Mutations in a nanobody modelled against a thioesterase domain-containing protein

The binder covers a surface on a thioesterase domain-containing protein from Pseudomonadota where helices, strands and a loop meet. The helices mix charged and aliphatic side chains, the strands offer small hydrophobic residues and backbone groups, and the loop presents an aspartate beside a phenylalanine. The binder is a 117-residue nanobody (VHH), numbered sequentially along its chain rather than by an antibody convention. All structures and binding outcomes described here come from computation, and none is an experimental measurement.

Target sequence: MKPIFSIPVRVYYEDTDAAGVVYYANYLKFMERARTEWLRQLGFEQDELVRRSGVLFAVRSITADFIKPARFNDLLQATVAVQRVGGASLTFAQTIERDGAALCQGEVKIACLAAGDFTPRAVPRDILERVEAHRLT

Starting nanobody sequence: EVQLVESGGGLVQPGGSLRLSCAASGGTEIIFIMGWFRQAPGKEREFVAAIFWFSLSTAYADSVKGRFTISADNSKNTAYLQMNSLKPEDTAVYYCAKGGIRGGTDWGQGTLVTVSS

In silico complex, binder last:
């Protein structure tokens, strides 16, 4: 079975409330970190994309289902799977897991934006080619 | 609808420092990215810096890299631009913005930074 891209995330005290439960917004942080690393393993760093290509990726919309809480010192996996490839956007299915069980599931749509004014732009062709090659493997 | 309000501009000598603030208010929208831009008289608006709200990853224009630092305080819905080692060419109106998903970029009103003796 082909592995889905993921990164490990350790829950630190700063991620949690007084009861040691992860704040809901921090799942979005874990998902954003995972997408950043997904892009990096394809050969693209966001700061260099701004410099070289004049574009950056930002979330356009997200839906999330919070299933079970993550707690201080949990070791989580934050997954990234490409669901759709659009002309100016990418849609991801992302899950925050603990021991293979989903704690949070989301659908995240990111838009490719011109860095100079944050307006929509087509996803650069080299990125699309890398995404397509990655999906075939 | 979220409003963006810049503050912290002013007159400063070359080599000096300023800290700009961009406070987001007036809505329930989640912020995913904030940016700073600037426009000098007679020039087009240019990118200065951006911060990804949750990961706190940053990107900078080459002209400010190493001198400017963008940061965010999520609890206050505020982004900051720490500007050090200021030069006369940094003189501009500085704008903050969040992404232009609904047919345009949401801009603040701007705050003037003047670097002069």
């Amino acid at each position: 079975m082909k592995p889905i891209f993921s990164i490990p995330v350790r829950v630190y005290y700063e991620d949690t409330d007084a009861a040691g439960v992860v704040y809901y917004a921090n799942y979005l942080k874990f998902m954003e970190r995972a997408r950043t690393e997904w892009l990096r393993q394809l050969g693209f760093e966001q700061d260099e994309l701004v410099r070289r290509s004049g574009v950056l990726f930002a979330v356009r919309s997200i839906t999330a289902d919070f299933i079970k809480p993550a707690r201080f010192n949990d070791l989580l996996q934050a997954t990234v799977a490409v669901q759709r490839v659009g002309g100016a956007s990418l849609t991801f299915a992302q899950t925050i897991e603990r021991d293979g069980a989903a704690l949070c599931q989301g659908e995240v749509k990111i838009a490719c934006l011109a860095a100079g004014d944050f307006t929509p732009r087509a996803v650069p062709r080299d990125i699309l080619e890398r995404v397509e090659a990655h999906r075939l493997t | 609808e979220v409003q963006l309000v810049e503050s912290g501009g002013g007159l400063v000598q070359p080599g000096g420092s300023l800290r700009l603030s961009c406070a987001a208010s007036g809505g329930t929208e989640i912020i995913f990215i904030m940016g700073w831009f600037r426009q000098a008289p007679g020039k087009e608006r240019e990118f200065v810096a951006a911060i990804f709200w949750f990961s706190l990853s940053t990107a900078y224009a080459d002209s400010v890299k190493g001198r400017f630092t963008i940061s965010a305080d999520n609890s206050k819905n505020t982004a900051y631009l720490q500007m050090n080692s200021l030069k006369p060419e940094d003189t501009a109106v500085y704008y903050c913005a969040k992404g232009g998903i609904r047919g345009g970029t949401d801009w603040g009103q701007g705050t003037l930074v003047t670097v002069s003796s």

In the starting model, CDR1 residues F32 and I33 lie against the target's strands, with I33 also reaching target F118. In CDR2, F52, F54 and S55 meet target Q46, L28/K29 and E32, respectively. CDR3 touches target R60, D117 and F118, while framework residues F37 and F47 cover the target's loop and V50. Each design is made from, and compared with, the parent sequence, meaning the best one found up to that point. Mutations always refer to the binder.

Design 1 combines A50Q and T58D in CDR2 with G99W in CDR3, and its predicted binding is far weaker. The original residues only graze the target: A50 at L56 and F118, T58 at D47, and G99 at F118. The variant has no reliable pose. Added bulk near target F118 or a negative charge near target D47 could be responsible, but these causes cannot be separated. The parent sequence is unchanged.

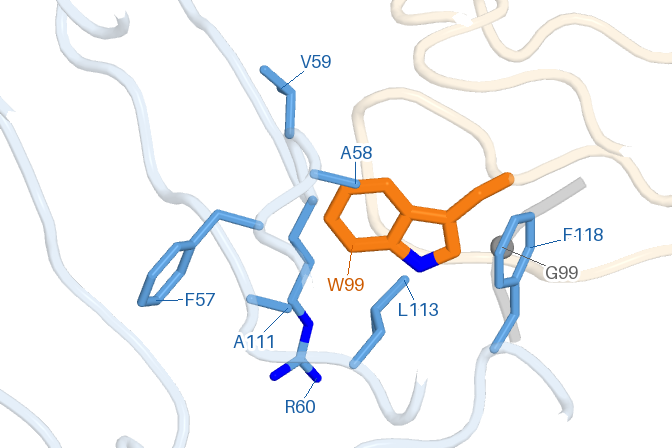
G99W, with the variant laid onto the earlier pose near target L113 and F118, showing the old side chain in gray, the new one in orange and target residues in blue. Dashes in these pictures mark polar contacts in a single prediction; a bond that most other predictions lack is treated as absent in the text.

Design 2 makes the CDR1 mutation F32I, and predicted affinity increases. The phenylalanine packs against target V59 and I62, whereas isoleucine only brushes A58 and V59. Elsewhere, binder I33 trades target L56 and A58 for L113, binder A50 gains target F118, binder F52 gains target L56, and binder F47 loses target A115. The smaller side chain may let its neighbours settle more favorably. F32I enters the parent sequence.

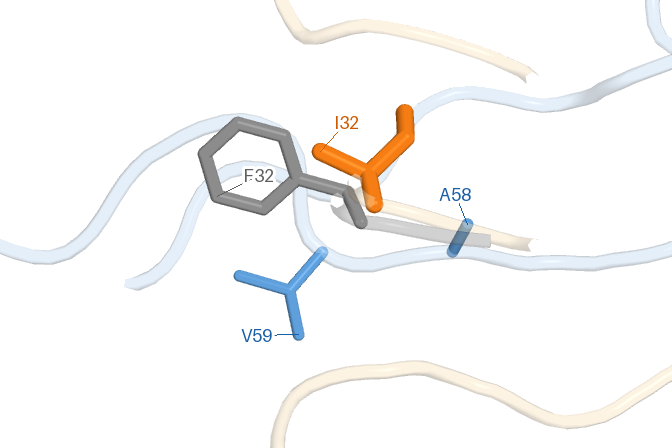
F32I beside target A58 and V59, with the old binder laid onto the new pose.

Design 3 pairs the reversion I32F with I101M in CDR3 and ranks worse. Binder F32 packs on target V59, and M101 contacts target R60 more fully than isoleucine does. The pose shifts, however, and binder I33 returns to target L56 and A58 while binder A50 loses target F118. This partly undoes the rearrangement in design 2, consistent with a preference for isoleucine at 32, although methionine may also contribute. Neither mutation is kept.

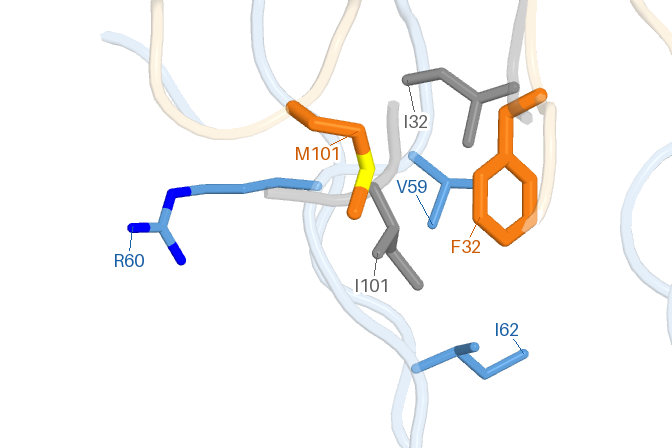
I32F and I101M near target V59, R60 and I62, with the old binder laid onto the new pose.

With F52W alone, design 4 is a much poorer predicted binder. Binder F52 sits against target Q46, L56, F57 and A58, and the tryptophan variant yields no dependable placement. The larger ring may be hard to accommodate with the surrounding binder residues as they stand. The parent sequence retains F52.

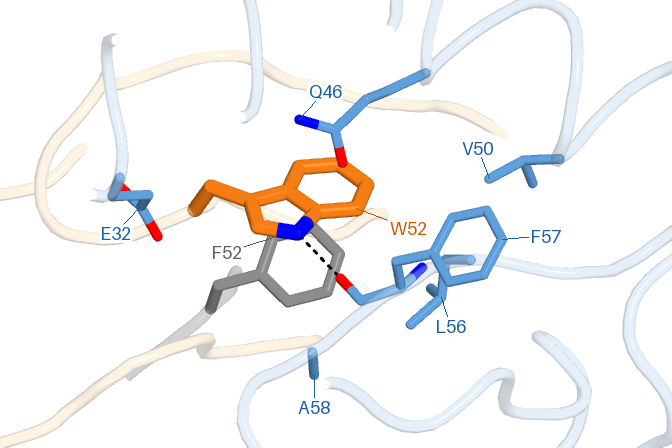
F52W among target Q46, L56, F57 and A58.

Design 5 tests I101L, and the predicted effect is negative. Leucine packs against target R60, which isoleucine scarcely reaches, so the contacts do not explain the decline. One possibility is that isoleucine's branching close to the backbone better supports the shape of CDR3. The mutation is dropped.

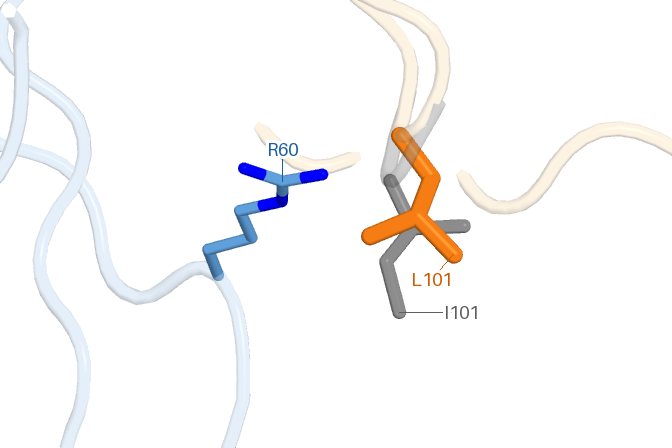
I101L next to target R60.

Design 6 carries F52K and F54Y, and predicted binding is essentially unchanged. Binder K52 gives up much of the ring's packing but still touches target F57, and it hydrogen bonds to target Q46 and the F57 backbone. Binder position 54 moves from target L28 to V59. Binder Y60 and K65 lose a backbone hydrogen bond and a salt bridge, respectively, to target D47. Gains and losses may cancel, and the parent sequence stands.

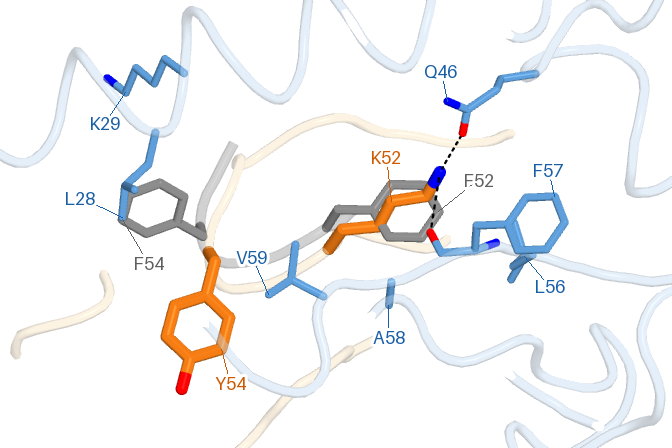
F52K and F54Y with target L28, Q46, F57 and V59.

Design 7 combines I101L and G103L in CDR3, and predicted affinity decreases sharply. In the parent sequence, I101 and G103 make only glancing contact with target R60 and P120, and the variant cannot be placed with confidence. The decline exceeds that for I101L alone, suggesting that glycine's flexibility or small size is useful at 103. Both mutations are discarded.

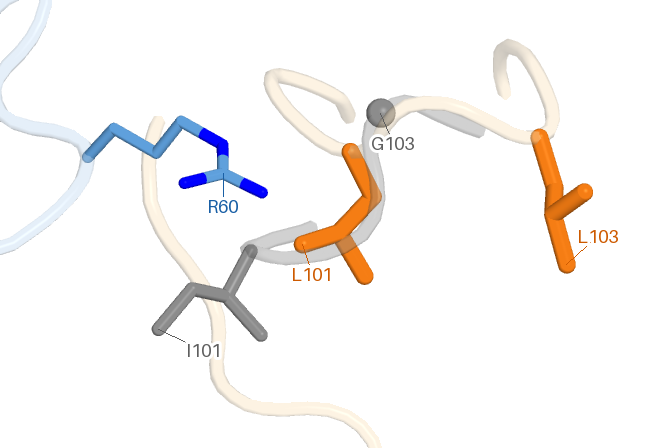
G103L and I101L near target R60, with the variant laid onto the earlier pose.

The CDR1 mutation I33A, in design 8, ranks far worse. Binder I33 packs against target L113 and F118, and no trustworthy pose remains with alanine. A methyl group probably cannot fill the space against this hydrophobic patch. Because the mutation is made alone, it is direct evidence that the model depends on this side chain, and I33 stays.

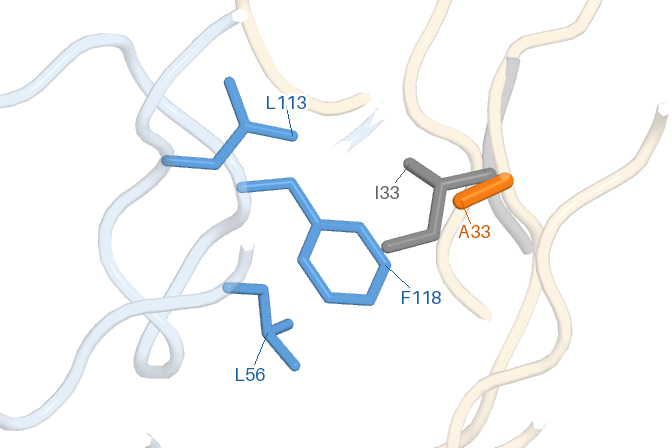
I33A near target L56, L113 and F118, with the variant laid onto the earlier pose.

Design 9 introduces S55W and G99T, with a strongly negative predicted effect. Binder S55 rests against target E32, and G99 lightly touches target F118. No convincing complex is obtained. Tryptophan may be too large beside the glutamate, or threonine's hydroxyl may suit the hydrophobic patch poorly, but neither mutation is isolated. The parent sequence carries on unaltered.

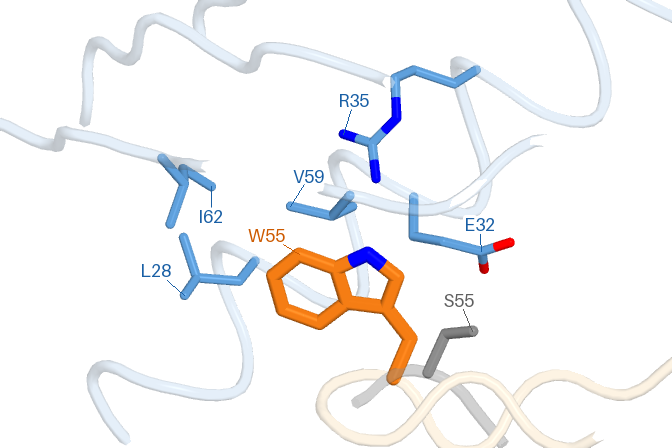
S55W with target L28, E32, R35 and V59.

For design 10, which has S55T and R102G, predicted binding is stronger. Threonine preserves the contact with target E32 and keeps a hydroxyl while adding a methyl group. Neither arginine nor glycine at binder position 102 contacts the target steadily here, and binder K65 loses its packing on target D47. These contacts offer no clear explanation, though glycine might free CDR3 or remove repulsion near target R60. Both mutations are carried forward.

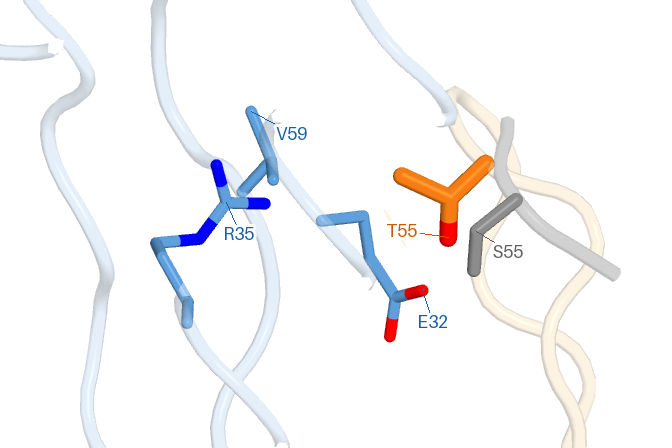
S55T near target E32, R35 and V59.

Design 11 brings together F54L, I101L and G103L and is a poorer predicted binder. Leucine at 54 packs on target V59, as phenylalanine does in the current parent sequence. Binder L101 still contacts target R60 but lacks the backbone hydrogen bond that I101 now makes there, and L103 loses glycine's faint contact with target T119 and P120. The result agrees with the earlier I101L designs and says little about F54L itself. None is adopted.

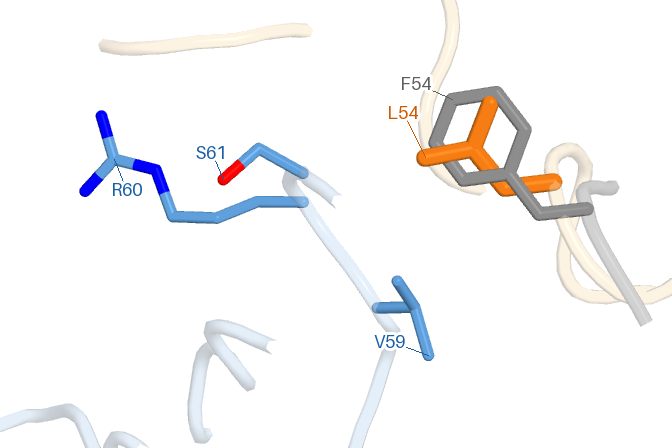
F54L beside target V59, R60 and S61.

Design 12, with M34I, T55R and T105Q, shows a large decrease in predicted affinity. In the parent sequence, M34 skims target F118, T55 packs on target E32, and T105 hydrogen bonds to the backbone of target D117. The variant's pose is unreliable. Arginine could in principle pair with E32, but it is long, and target R35 is nearby. Any of the mutations could be responsible, and all are set aside.

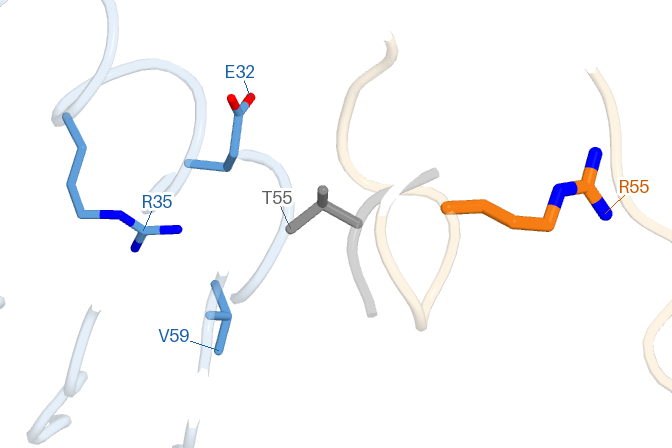
T55R near target E32, R35 and V59.

Design 13 combines F52W, F54L and G99V and ranks better. Binder W52 packs on target Q46 and L56 and hydrogen bonds to the F57 backbone, an interaction that phenylalanine's ring cannot offer. Binder L54 moves from target V59 to L28 and K29, while V99 packs against target L113 and F118, where glycine hardly touches F118. The pose shifts, bringing binder I32 and I33 onto target A58, while binder I33 loses target L113, A50 loses target F118, and I101 loses its packing on target R60.

F52W alone ranks far worse in design 4, so its effect appears to depend on context. The smaller residue at 54 or the shifted pose may make room for it, although the parent sequence has also changed since then. The three mutations are kept as a set.

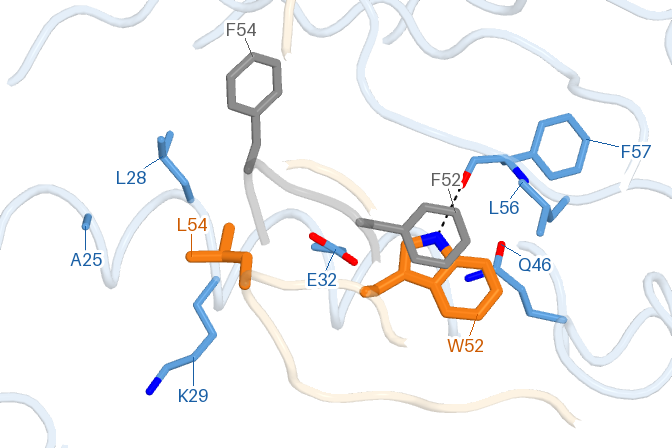
F52W and F54L with target L28, K29, Q46, L56 and F57.

Design 14 makes the CDR3 mutation T105V, and the predicted effect is neutral. Binder T105 now packs on target F118 and hydrogen bonds to its backbone. Valine, similar in shape but without a hydroxyl, keeps only the packing, and binder F37 loses contact with target D117. Shape therefore seems to matter more here than the hydrogen bond. Threonine remains in the parent sequence.

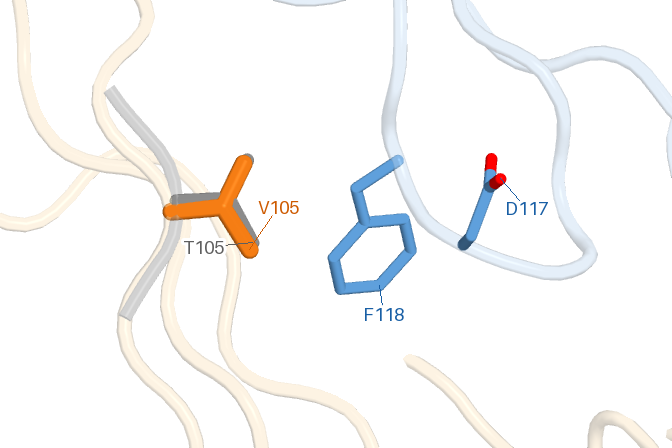
T105V beside target D117 and F118.

In design 15, I33P, L54W and I101G together give much weaker predicted binding. The replaced residues contact target A58 and F118 (I33), L28 and K29 (L54), and, marginally, R60 (I101). The model finds no credible pose. Losing I33 is a plausible cause given design 8, and proline also constrains the backbone, but the other mutations may add to the effect. The design is not carried forward.

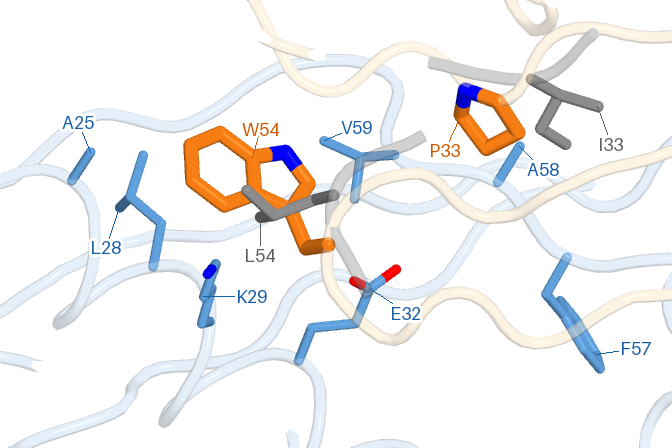
L54W and I33P near target L28, K29, A58 and V59.

Design 16 places G35Y in CDR1 and ranks far worse. Binder G35 lies just within reach of target F118, and the tyrosine variant has no well-defined pose. An aromatic ring here probably crowds the space occupied by the target's phenylalanine or by neighbouring binder side chains. Glycine is retained.

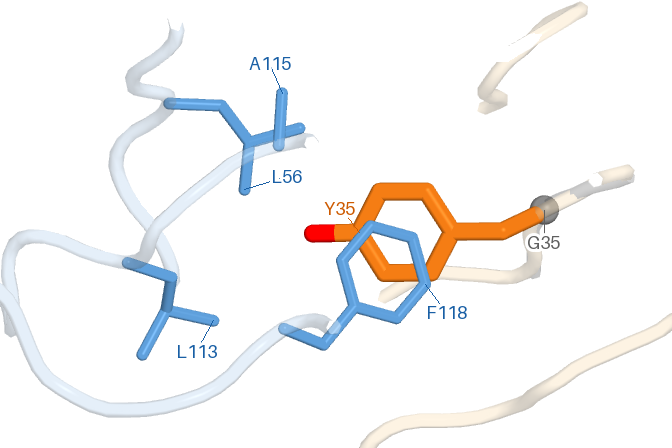
G35Y near target L56, L113, A115 and F118, with the variant laid onto the earlier pose.

Design 17 introduces I30M in CDR1, and predicted affinity increases. Isoleucine has no persistent target contact, whereas methionine packs against target L28. Its longer, flexible side chain presumably reaches a hydrophobic surface that the branched one cannot. Binder I101 also gains packing on target V59 and S61. I30M joins the parent sequence.

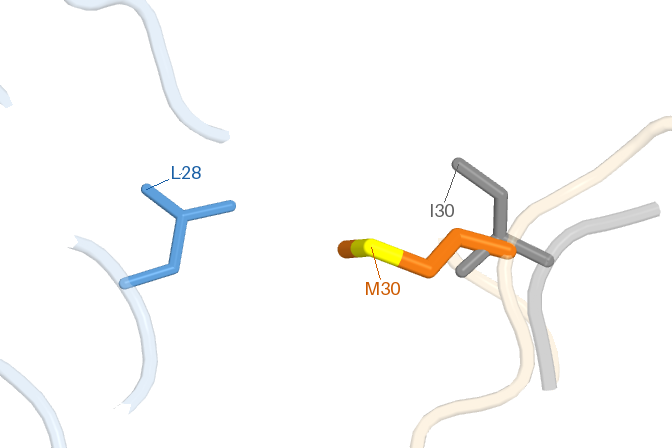
I30M next to target L28.

Design 17 is the best overall, with a confidently modelled interface and far stronger predicted binding than the starting nanobody. It carries I30M, F32I, F52W, F54L, S55T, G99V and R102G. In this model, binder G102 makes a backbone-to-backbone hydrogen bond with target R60, and binder D62 forms a salt bridge with target R51.

Final nanobody sequence: EVQLVESGGGLVQPGGSLRLSCAASGGTEMIIIMGWFRQAPGKEREFVAAIWWLTLSTAYADSVKGRFTISADNSKNTAYLQMNSLKPEDTAVYYCAKVGIGGGTDWGQGTLVTVSS

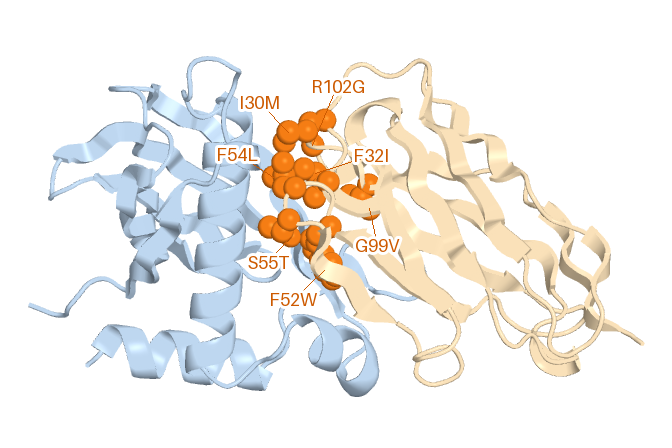
The whole final complex, with the target in pale blue, the binder in pale orange and side chains that differ from the start as orange spheres.

The predictions favor a binder that surrounds target F118 and its neighbours with closely fitted hydrophobic side chains. Binder I33 is the best-supported anchor, joined by F37, A97, V99 and a threonine or valine at 105, with glycine leaving room at 35. Along the target's strands, the models prefer isoleucine to phenylalanine at binder position 32 and to leucine at 101. Around target L28 and K29 they favor flexible or medium-sized hydrophobic residues, binder M30 and L54, and beside target E32 a small hydroxyl-bearing residue at 55. Tryptophan at binder position 52 supplies both packing and a hydrogen bond to the target F57 backbone, but is favored only in the design that also introduces L54 and V99, and in its descendants.

The predictions argue against shrinking binder I33, placing a large ring at 35, or introducing W52 alone. With less certainty, since these mutations appear only in combinations, they also disfavor bulky residues at binder positions 55 and 103 and tryptophan at 99. Closer contact by one side chain does not reliably improve predicted binding to this target, so each mutation is best judged by how the whole interface settles around it.